Redesigning an antibody against a cupin domain-containing protein

The target is a cupin domain-containing protein from Aurantimonas: MLIKDHNDGVLEKWRDGVMTQMRVSAVTGAHQICVFEQWCEKGLGAPTHHHAVEEILEVMGGTAEIHVGSETVVVTANQSVLIPAGARHGFRNVGDDILHVRATIASPIFEGRYEDESEQTRRWVPEF

The starting antibody Fv, numbered sequentially along each chain, is: VH: QVQLQESGPGLVKPSQTLSLTCSFSGFSFTDYDVFIGWIRQPSGKGLEWLAYIYYNDKKNYNPSLKSRLTISKDTSKNQVSLKITSVTAADTAVYFCARNFLPALRYWGQGTLVTVSS VL: DIQMTQSTSSLSASVGDRVTITCRASQRINKKLAWYQQKPGKAVKLLIYYAGYLVSGVPSRFSGSGSGTDYTLTISSLQQEDFATYFCQQGYKNPWTFGQGTKLEIK

Modelled complex:
């Protein structure tokens, strides 16, 4: 049984105004899932992308506008959105405070395909 | 706009209890891992962490002062309070409240001066 | 407690100078190090967190670096508004502790 203290995790810059921190992934010994958290400045978040696996996107704090397929919803703390495998999705911070989200993905590492060709595929190997 | 504002008595007599209030806006104190803490600064000196309280009511105190400190929150009023018992002249300082962002304090109040004098 | 030491309490510089302020922790703090700016009569302002990440809206002339026990704040071209007191702070272990400050004064 592996115990990981999140205080020992490494904070990484995901993109301008978006910070990320791995909680569980292949780097920590997971074979089937990863969990990571992100902190997003106002207006920022994730551009539209998709991946072959399910995701649960939970808002931990602040306010997110989340789109999945053609649907758009506003989500606040203590709420989550299930993103079906293969669905187009993204989110942005629409609140006044930093947006804090947690993503659980049915893959041991994040790999996604973005609609913007400048970021077509992103595969993340977290720092450990 | 995330904002914090301290209020306090200005003047307190030795041996009495100092009470401070931090009023905040622009975020929910139910958000995950949010805490508000108290920091003080005696005139011409550095900053000293006193206590902080998390969204879920978890509390941490500076161990050297713990016996004299009580921190609490009132989520219905968007307030966090700090009490310091048995004050002396050494407790004269500017008192700040601040809210975290990761392992740092991103949002600060302007501070309120408290003088302990007879 | 983790002691944070800023070996220089006061530093004189001119507008346009490159300035470096140092901070040493009594033990390793895993980059859980923040830098603050304080001006008289003003709220304390967070400049840098996690040793080197700049808070949105802070001018790019500010930068931070370091690891282990040794950390620095650098101002690449000092401006008139940068004259202030600068504090470091560790956020690795309770209680969170601050350096004693470095006052940056006009030469």
């Amino acid at each position: 049984m592996l115990i990981k203290d999140h205080n020992d995790g490494v904070l990484e810059k995901w993109r301008d105004g978006v910070m990320t921190q791995m909680r569980v992934s292949a780097v920590t010994g997971a074979h089937q899932i990863c969990v990571f958290e992100q902190w997003c400045e106002k207006g920022l978040g994730a551009p539209t992308h998709h991946h072959a696996v399910e995701e649960i996107l939970e808002v931990m704090g602040g306010t997110a506008e989340i789109h999945v397929g053609s649907e758009t919803v506003v989500v606040t703390a203590n709420q989550s959105v299930l993103i079906p495998a293969g669905a187009r999705h993204g989110f942005r911070n629409v609140g006044d405070d930093i947006l804090h989200v947690r993503a659980t993905i049915a893959s041991p590492i994040f790999e996604g395909r973005y609609e913007d060709e400048s970021e077509q595929t992103r595969r993340w190997v977290p720092e450990f | 706009q995330v904002q914090l504002q301290e209020s306090g008595p200005g003047l307190v007599k030795p041996s009495q209890t100092l009470s401070l209030t931090c009023s905040f806006s622009g975020f929910s104190f139910t958000d995950y891992d949010v805490f508000i803490g108290w920091i003080r600064q005696p005139s011409g000196k550095g900053l000293e962490w006193l206590a902080y309280i998390y969204y879920n009511d978890k509390k941490n105190y500076n161990p050297s002062l713990k016996s004299r400190l009580t921190i609490s929150k009132d989520t219905s009023k968007n307030q966090v309070s700090l009490k310091i018992t048995s004050v002396t002249a050494a407790d004269t300082a500017v008192y700040f409240c601040a809210r975290n962002f990761l392992p740092a304090l991103r949002y600060w109040g302007q501070g309120t001066l408290v003088t302990v004098s007879s | 407690d983790i002691q944070m030491t800023q070996s220089t309490s006061s530093l004189s510089a001119s507008v346009g100078d490159r300035v470096t302020i140092t901070c040493r922790a009594s033990q390793r703090i895993n980059k859980k190090l923040a830098w603050y700016q304080q001006k008289p009569g003003k709220a304390v302002k967070l400049l840098i967190y996690y040793a080197g990440y700049l808070v949105s809206g802070v001018p790019s002339r500010f930068s931070g670096s370091g690891s282990g026990t040794d950390y620095t704040l650098t101002i690449s071209s000092l401006q008139q508004e940068d004259f202030a007191t600068y504090f470091c702070q560790q956020g690795y272990k309770n209680p969170w502790t601050f350096g004693q400050g470095t006052k940056l004064e006009i030469k």

All structures and binding outcomes here are computer predictions, not measurements.

Problem: What happens with heavy-chain Arg106 to His, plus light-chain Tyr49 to Ile and Ser56 to Lys?

Solution: Predicted affinity falls, so the starting design remains the running best. In CDR-H3, Arg106 forms a salt bridge with target Glu41 and leans on target Ile98; the shorter, mostly neutral histidine does neither. Framework Ile49 largely gives up tyrosine's packing against target Leu11 and Met19. These losses apparently outweigh the contacts Lys56 makes from CDR-L2 with target Glu41 and Leu44.

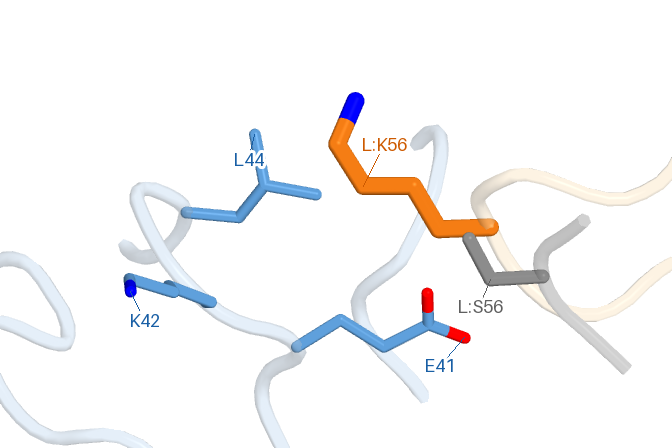
Light-chain Ser56 (gray) to Lys (orange), with target Glu41, Lys42 and Leu44 in blue. Each close-up shows one of several predicted models, with close polar atoms joined by dashes; the discussion ignores those that don't recur across predictions.

Problem: What about heavy-chain Phe27 to Tyr and Arg99 to Leu?

Solution: This is expected to be a far weaker binder and is dropped. Both original residues engage target Asp97, Phe27 by packing from CDR-H1 and Arg99 through a salt bridge from CDR-H3. Leucine cannot pair with that charge, a plausible cause, but the new complex is too uncertain to interpret.

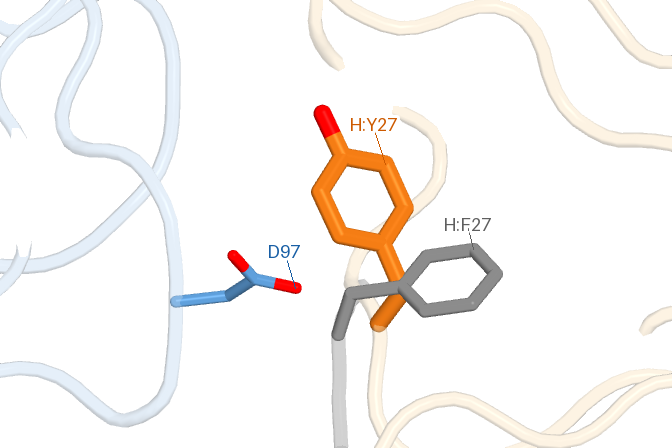
Heavy-chain Phe27 to Tyr, with target Asp97.

Problem: How do heavy-chain Asp31 to Thr and Tyr32 to Val fare with light-chain Tyr50 to Phe?

Solution: They are predicted to diminish binding and are set aside. In CDR-H1, Thr31 loses a hydrogen bond to target Gly62, while the small Val32 still touches target Met60 but loses the backbone bond to it and the contact with target His100. In CDR-L2, Phe50 has no hydroxyl to offer the backbone of target Leu11. Any of these could matter.

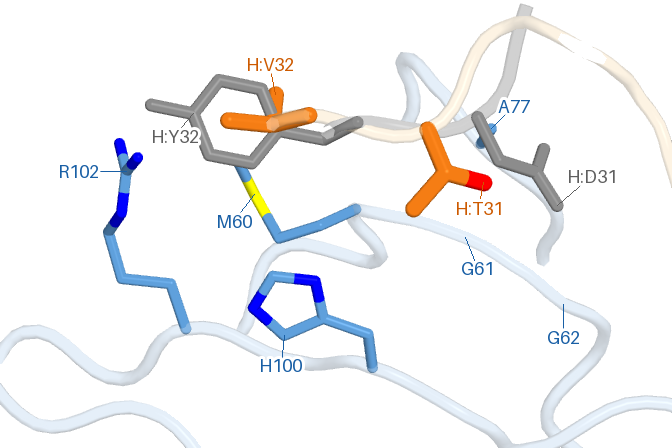
Heavy-chain Asp31 to Thr and Tyr32 to Val, near target Met60, Gly61, Gly62 and His100.

Problem: What follows from heavy-chain Ala104 to Ser and light-chain Gly52 to Glu?

Solution: Predicted affinity rises, making this the running best. These CDR-H3 and CDR-L2 positions become more polar, but neither holds a lasting contact with the target before or after, so contacts do not explain the gain.

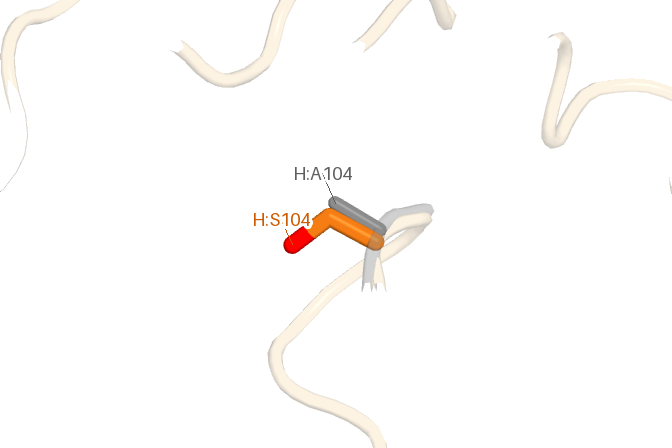
Heavy-chain Ala104 to Ser, with no target residue near enough to show.

Problem: What do heavy-chain Arg106 to Tyr and light-chain Asn30 to Tyr and Tyr53 to Met do?

Solution: A weaker binder is expected, and the running best stands. Tyr106 keeps the packing against target Ile98 but has no charge for target Glu41. Hydrogen bonds to the target's backbone also disappear, from Asn30 in CDR-L1 to Asn7 and from Tyr53 in CDR-L2 to Leu11. Met53 lies against target Lys13 and Met19, which seemingly cannot compensate.

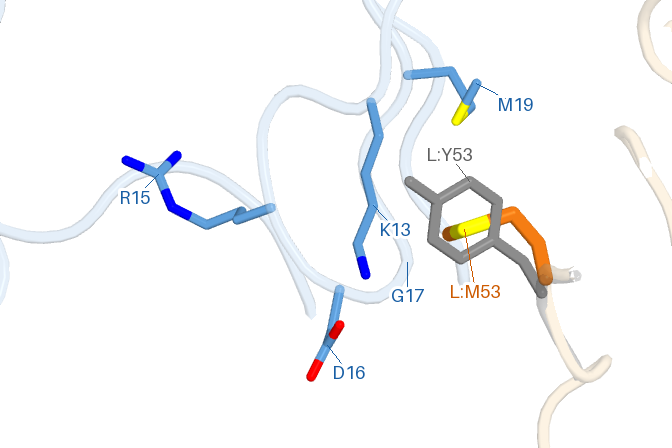
Light-chain Tyr53 to Met near target Lys13 and Met19, with the old binder overlaid on the new pose.

Problem: What about heavy-chain Phe35 to Leu with light-chain Glu52 to Gln and Tyr53 to Phe?

Solution: Predicted affinity holds about level, and nothing is carried forward. Leu35 in CDR-H1 and Gln52 stay clear of the target, like the residues they replace. Phe53 loses the hydrogen bond but still covers target Leu11 and Met19, suggesting that the hydroxyl is dispensable.

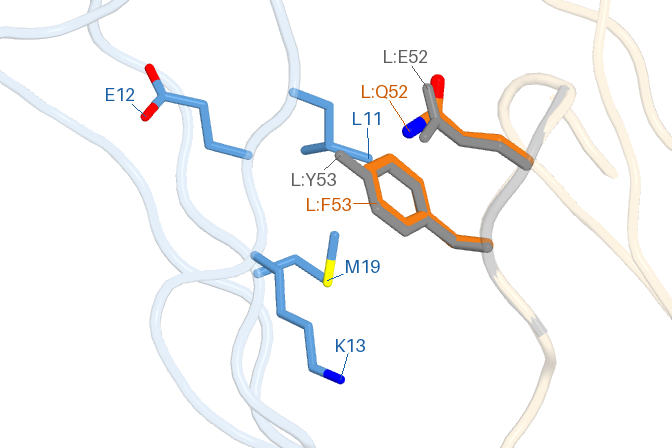
Light-chain Tyr53 to Phe and Glu52 to Gln, with target Leu11, Lys13 and Met19.

Problem: How do heavy-chain Tyr32 to Met and Leu102 to Ser combine with light-chain Tyr50 to Phe?

Solution: Predicted affinity falls sharply, and the changes are discarded. Met32 lets go of target Met60 and His100. In CDR-H3, the small, polar Ser102 abandons the greasy surface of target Leu11 and Trp39. Phe50 still packs, but loses hydrogen bonds to the backbone of target Gly9 and Leu11. Weakening several patches at once probably explains the size of the drop.

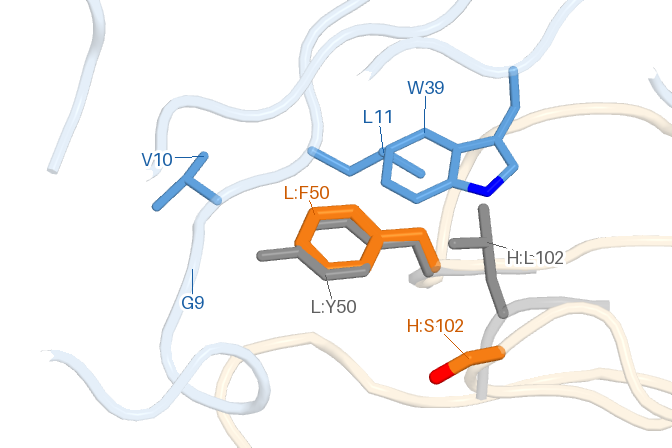
Light-chain Tyr50 to Phe and heavy-chain Leu102 to Ser, with target Gly9, Val10, Leu11 and Trp39.

Problem: What comes of heavy-chain Gly26 to Pro and Leu102 to Ile with light-chain Tyr49 to Phe?

Solution: Binding is predicted to be much the same, so the running best stays. Ile102 retains target Leu11 and Trp39, and Phe49 retains target Leu11 and Met19, as suits hydrophobic replacements of similar size. Position 26 in CDR-H1 merely grazes the target, at Asp97 before and Asp96 after.

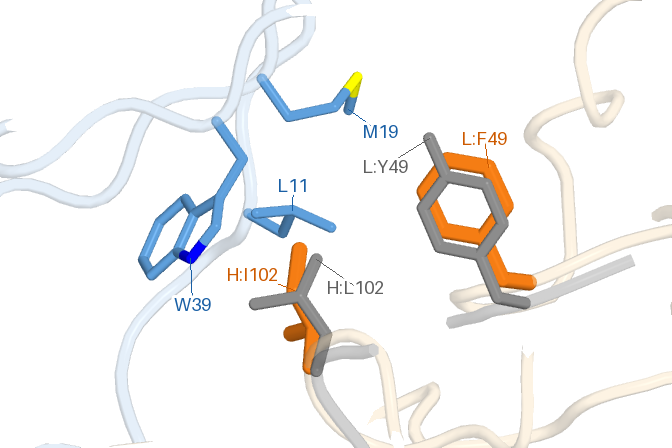
Heavy-chain Leu102 to Ile and light-chain Tyr49 to Phe, with target Leu11, Met19 and Trp39.

Problem: And heavy-chain Leu102 to Val with light-chain Ser56 to Arg?

Solution: Predicted affinity barely moves, and neither change is kept. The shorter Val102 reaches target Trp39 but no longer Leu11, while Arg56 rests against target Glu41 without forming a salt bridge. The effects may cancel, or both may be small.

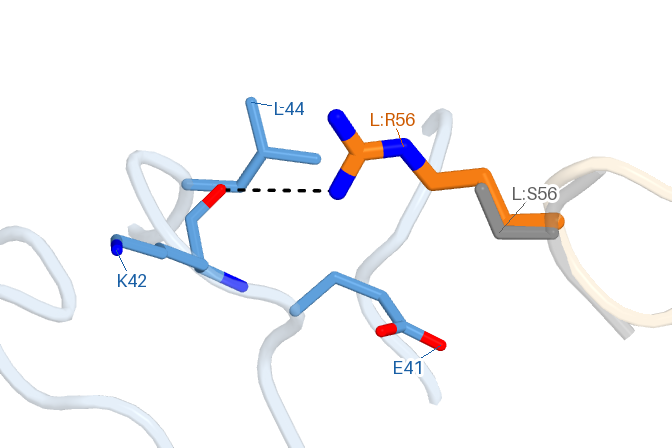
Light-chain Ser56 to Arg, with target Glu41, Lys42 and Leu44.

Problem: What happens with heavy-chain Arg106 to His and light-chain Asn30 to Glu?

Solution: The pair is predicted to diminish binding and is left behind. Histidine again forfeits target Glu41 and Ile98. Glu30 loses the hydrogen bond to the backbone of target Asn7, perhaps because a carboxylate cannot donate one as an amide can.

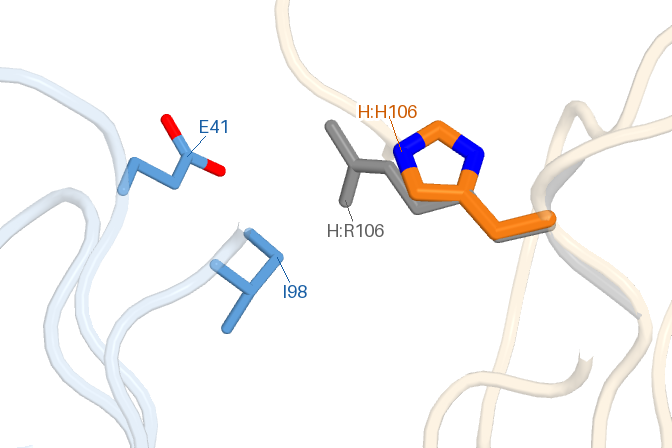
Heavy-chain Arg106 to His, with target Glu41 and Ile98.

Problem: How do heavy-chain Phe35 to Leu and Tyr55 to Ser fare with light-chain Tyr53 to Phe?

Solution: A comparable binder is expected, leaving the running best in place. Neither position 35 nor position 55, in CDR-H2, engages the target, and Phe53 again preserves the ring's packing. Heavy-chain Tyr107 loses its hydrogen bond to target Asp97 at no evident net cost.

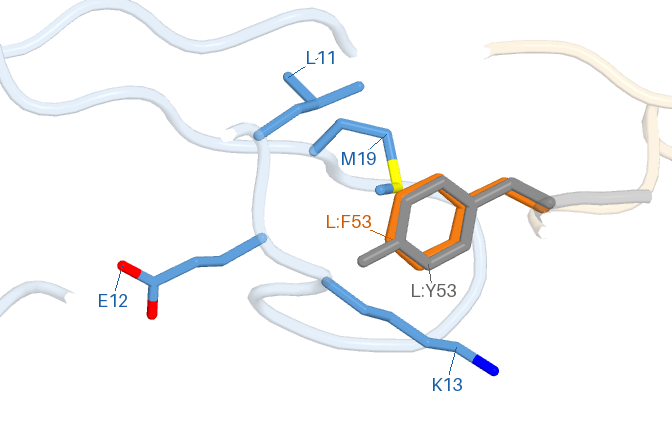
Light-chain Tyr53 to Phe, with target Leu11, Glu12, Lys13 and Met19.

Problem: How do heavy-chain Tyr54 to Lys and Tyr55 to Ser fare with light-chain Tyr53 to Phe?

Solution: This step is predicted to boost binding and becomes the running best. Phe53 touches target Lys13 as well as Leu11 and Met19. The design differs from the previous step only in having Lys54, in CDR-H2, and keeping Phe35, yet neither contacts the target steadily, so the cause is unclear. Heavy-chain Asp31 trades its closeness to the like-charged target Asp97 for a hydrogen bond to target His100, but that also happens in several discarded steps.

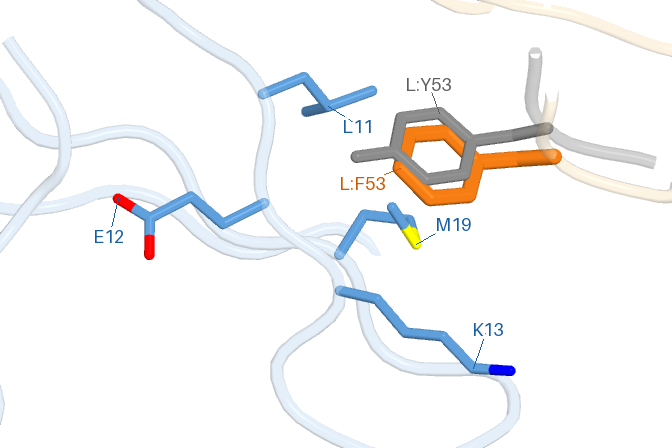
Light-chain Tyr53 to Phe, beside target Leu11, Lys13 and Met19.

Problem: What follows from heavy-chain Lys58 to Glu and Pro103 to Ala with light-chain Val55 to Asn?

Solution: Predicted affinity rises, and all three join the running best. These positions, in CDR-H2, CDR-H3 and CDR-L2 respectively, make no lasting target contact, so the effect may be indirect. Elsewhere, light-chain Asn30 and Lys32 gain contacts with target Asn7, and light-chain Tyr50 hydrogen bonds to target Gln21, while some packing against target Glu37 and Glu41 is lost.

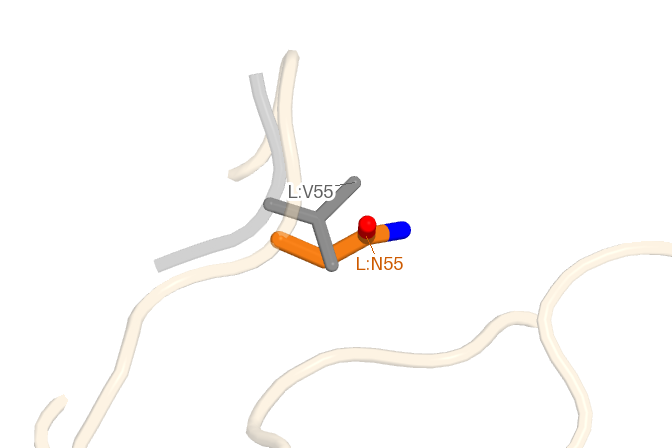
Light-chain Val55 to Asn, with no target residue near enough to show.

Problem: What about heavy-chain Arg99 to Tyr and Arg106 to Lys with light-chain Asn30 to Leu?

Solution: The result is expected to be a weaker binder and is not kept. Lys106 preserves the salt bridge to target Glu41 and the packing against Ile98, so suspicion falls on the other changes. Tyr99 offers target Asp97 a hydrogen bond and packing but no opposite charge, and Leu30 touches target Asp8 but loses the bond to Asn7. Heavy-chain Gln1 and Tyr32 also lose hydrogen bonds, to target Asp96 and Glu37.

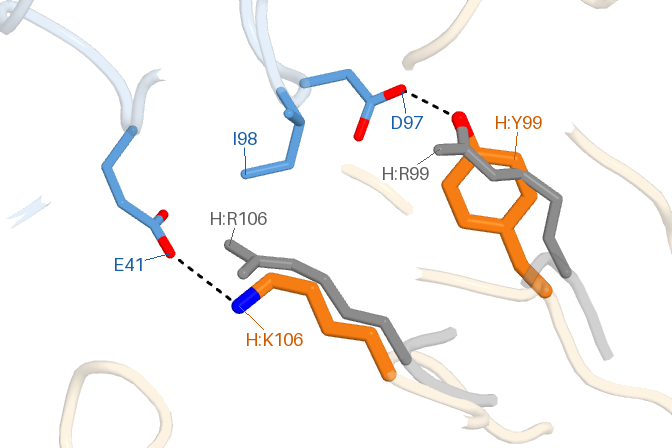
Heavy-chain Arg106 to Lys and Arg99 to Tyr, with target Glu41, Asp97 and Ile98.

The best design overall is predicted to bind far more strongly than the start, with a confidently modelled interface. It carries heavy-chain Tyr54 to Lys, Tyr55 to Ser, Lys58 to Glu, Pro103 to Ala and Ala104 to Ser, plus light-chain Gly52 to Glu, Tyr53 to Phe and Val55 to Asn.

Its sequence is: VH: QVQLQESGPGLVKPSQTLSLTCSFSGFSFTDYDVFIGWIRQPSGKGLEWLAYIKSNDEKNYNPSLKSRLTISKDTSKNQVSLKITSVTAADTAVYFCARNFLASLRYWGQGTLVTVSS VL: DIQMTQSTSSLSASVGDRVTITCRASQRINKKLAWYQQKPGKAVKLLIYYAEFLNSGVPSRFSGSGSGTDYTLTISSLQQEDFATYFCQQGYKNPWTFGQGTKLEIK

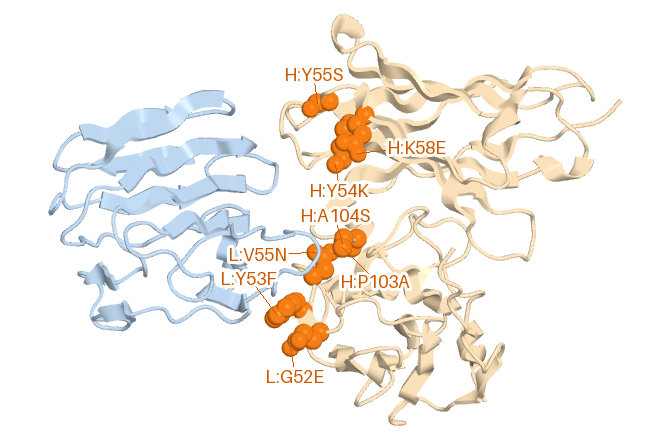
The final complex, with the target pale blue, the binder pale orange and the changed side chains as orange spheres.

What does this target want? Since the changes come in groups, the lessons are inferences. The predictions favor positive charges at heavy-chain 99 and 106, facing target Asp97 and Glu41. They favor hydrophobic cover over target Leu11, Met19 and Trp39, from an aliphatic residue at heavy-chain 102, beside the unchanged Phe101, and aromatic rings at light-chain 49 and 53, where hydroxyls seem optional. They also favor keeping heavy-chain Tyr32 and light-chain Tyr50 and Asn30, which combine packing with hydrogen bonds.

The predicted gains come from steps that preserve this core and mostly alter residues without direct contacts. The changes to avoid are those that neutralize either salt bridge, put a small polar residue on the hydrophobic patch, or remove the rings that lie against the target.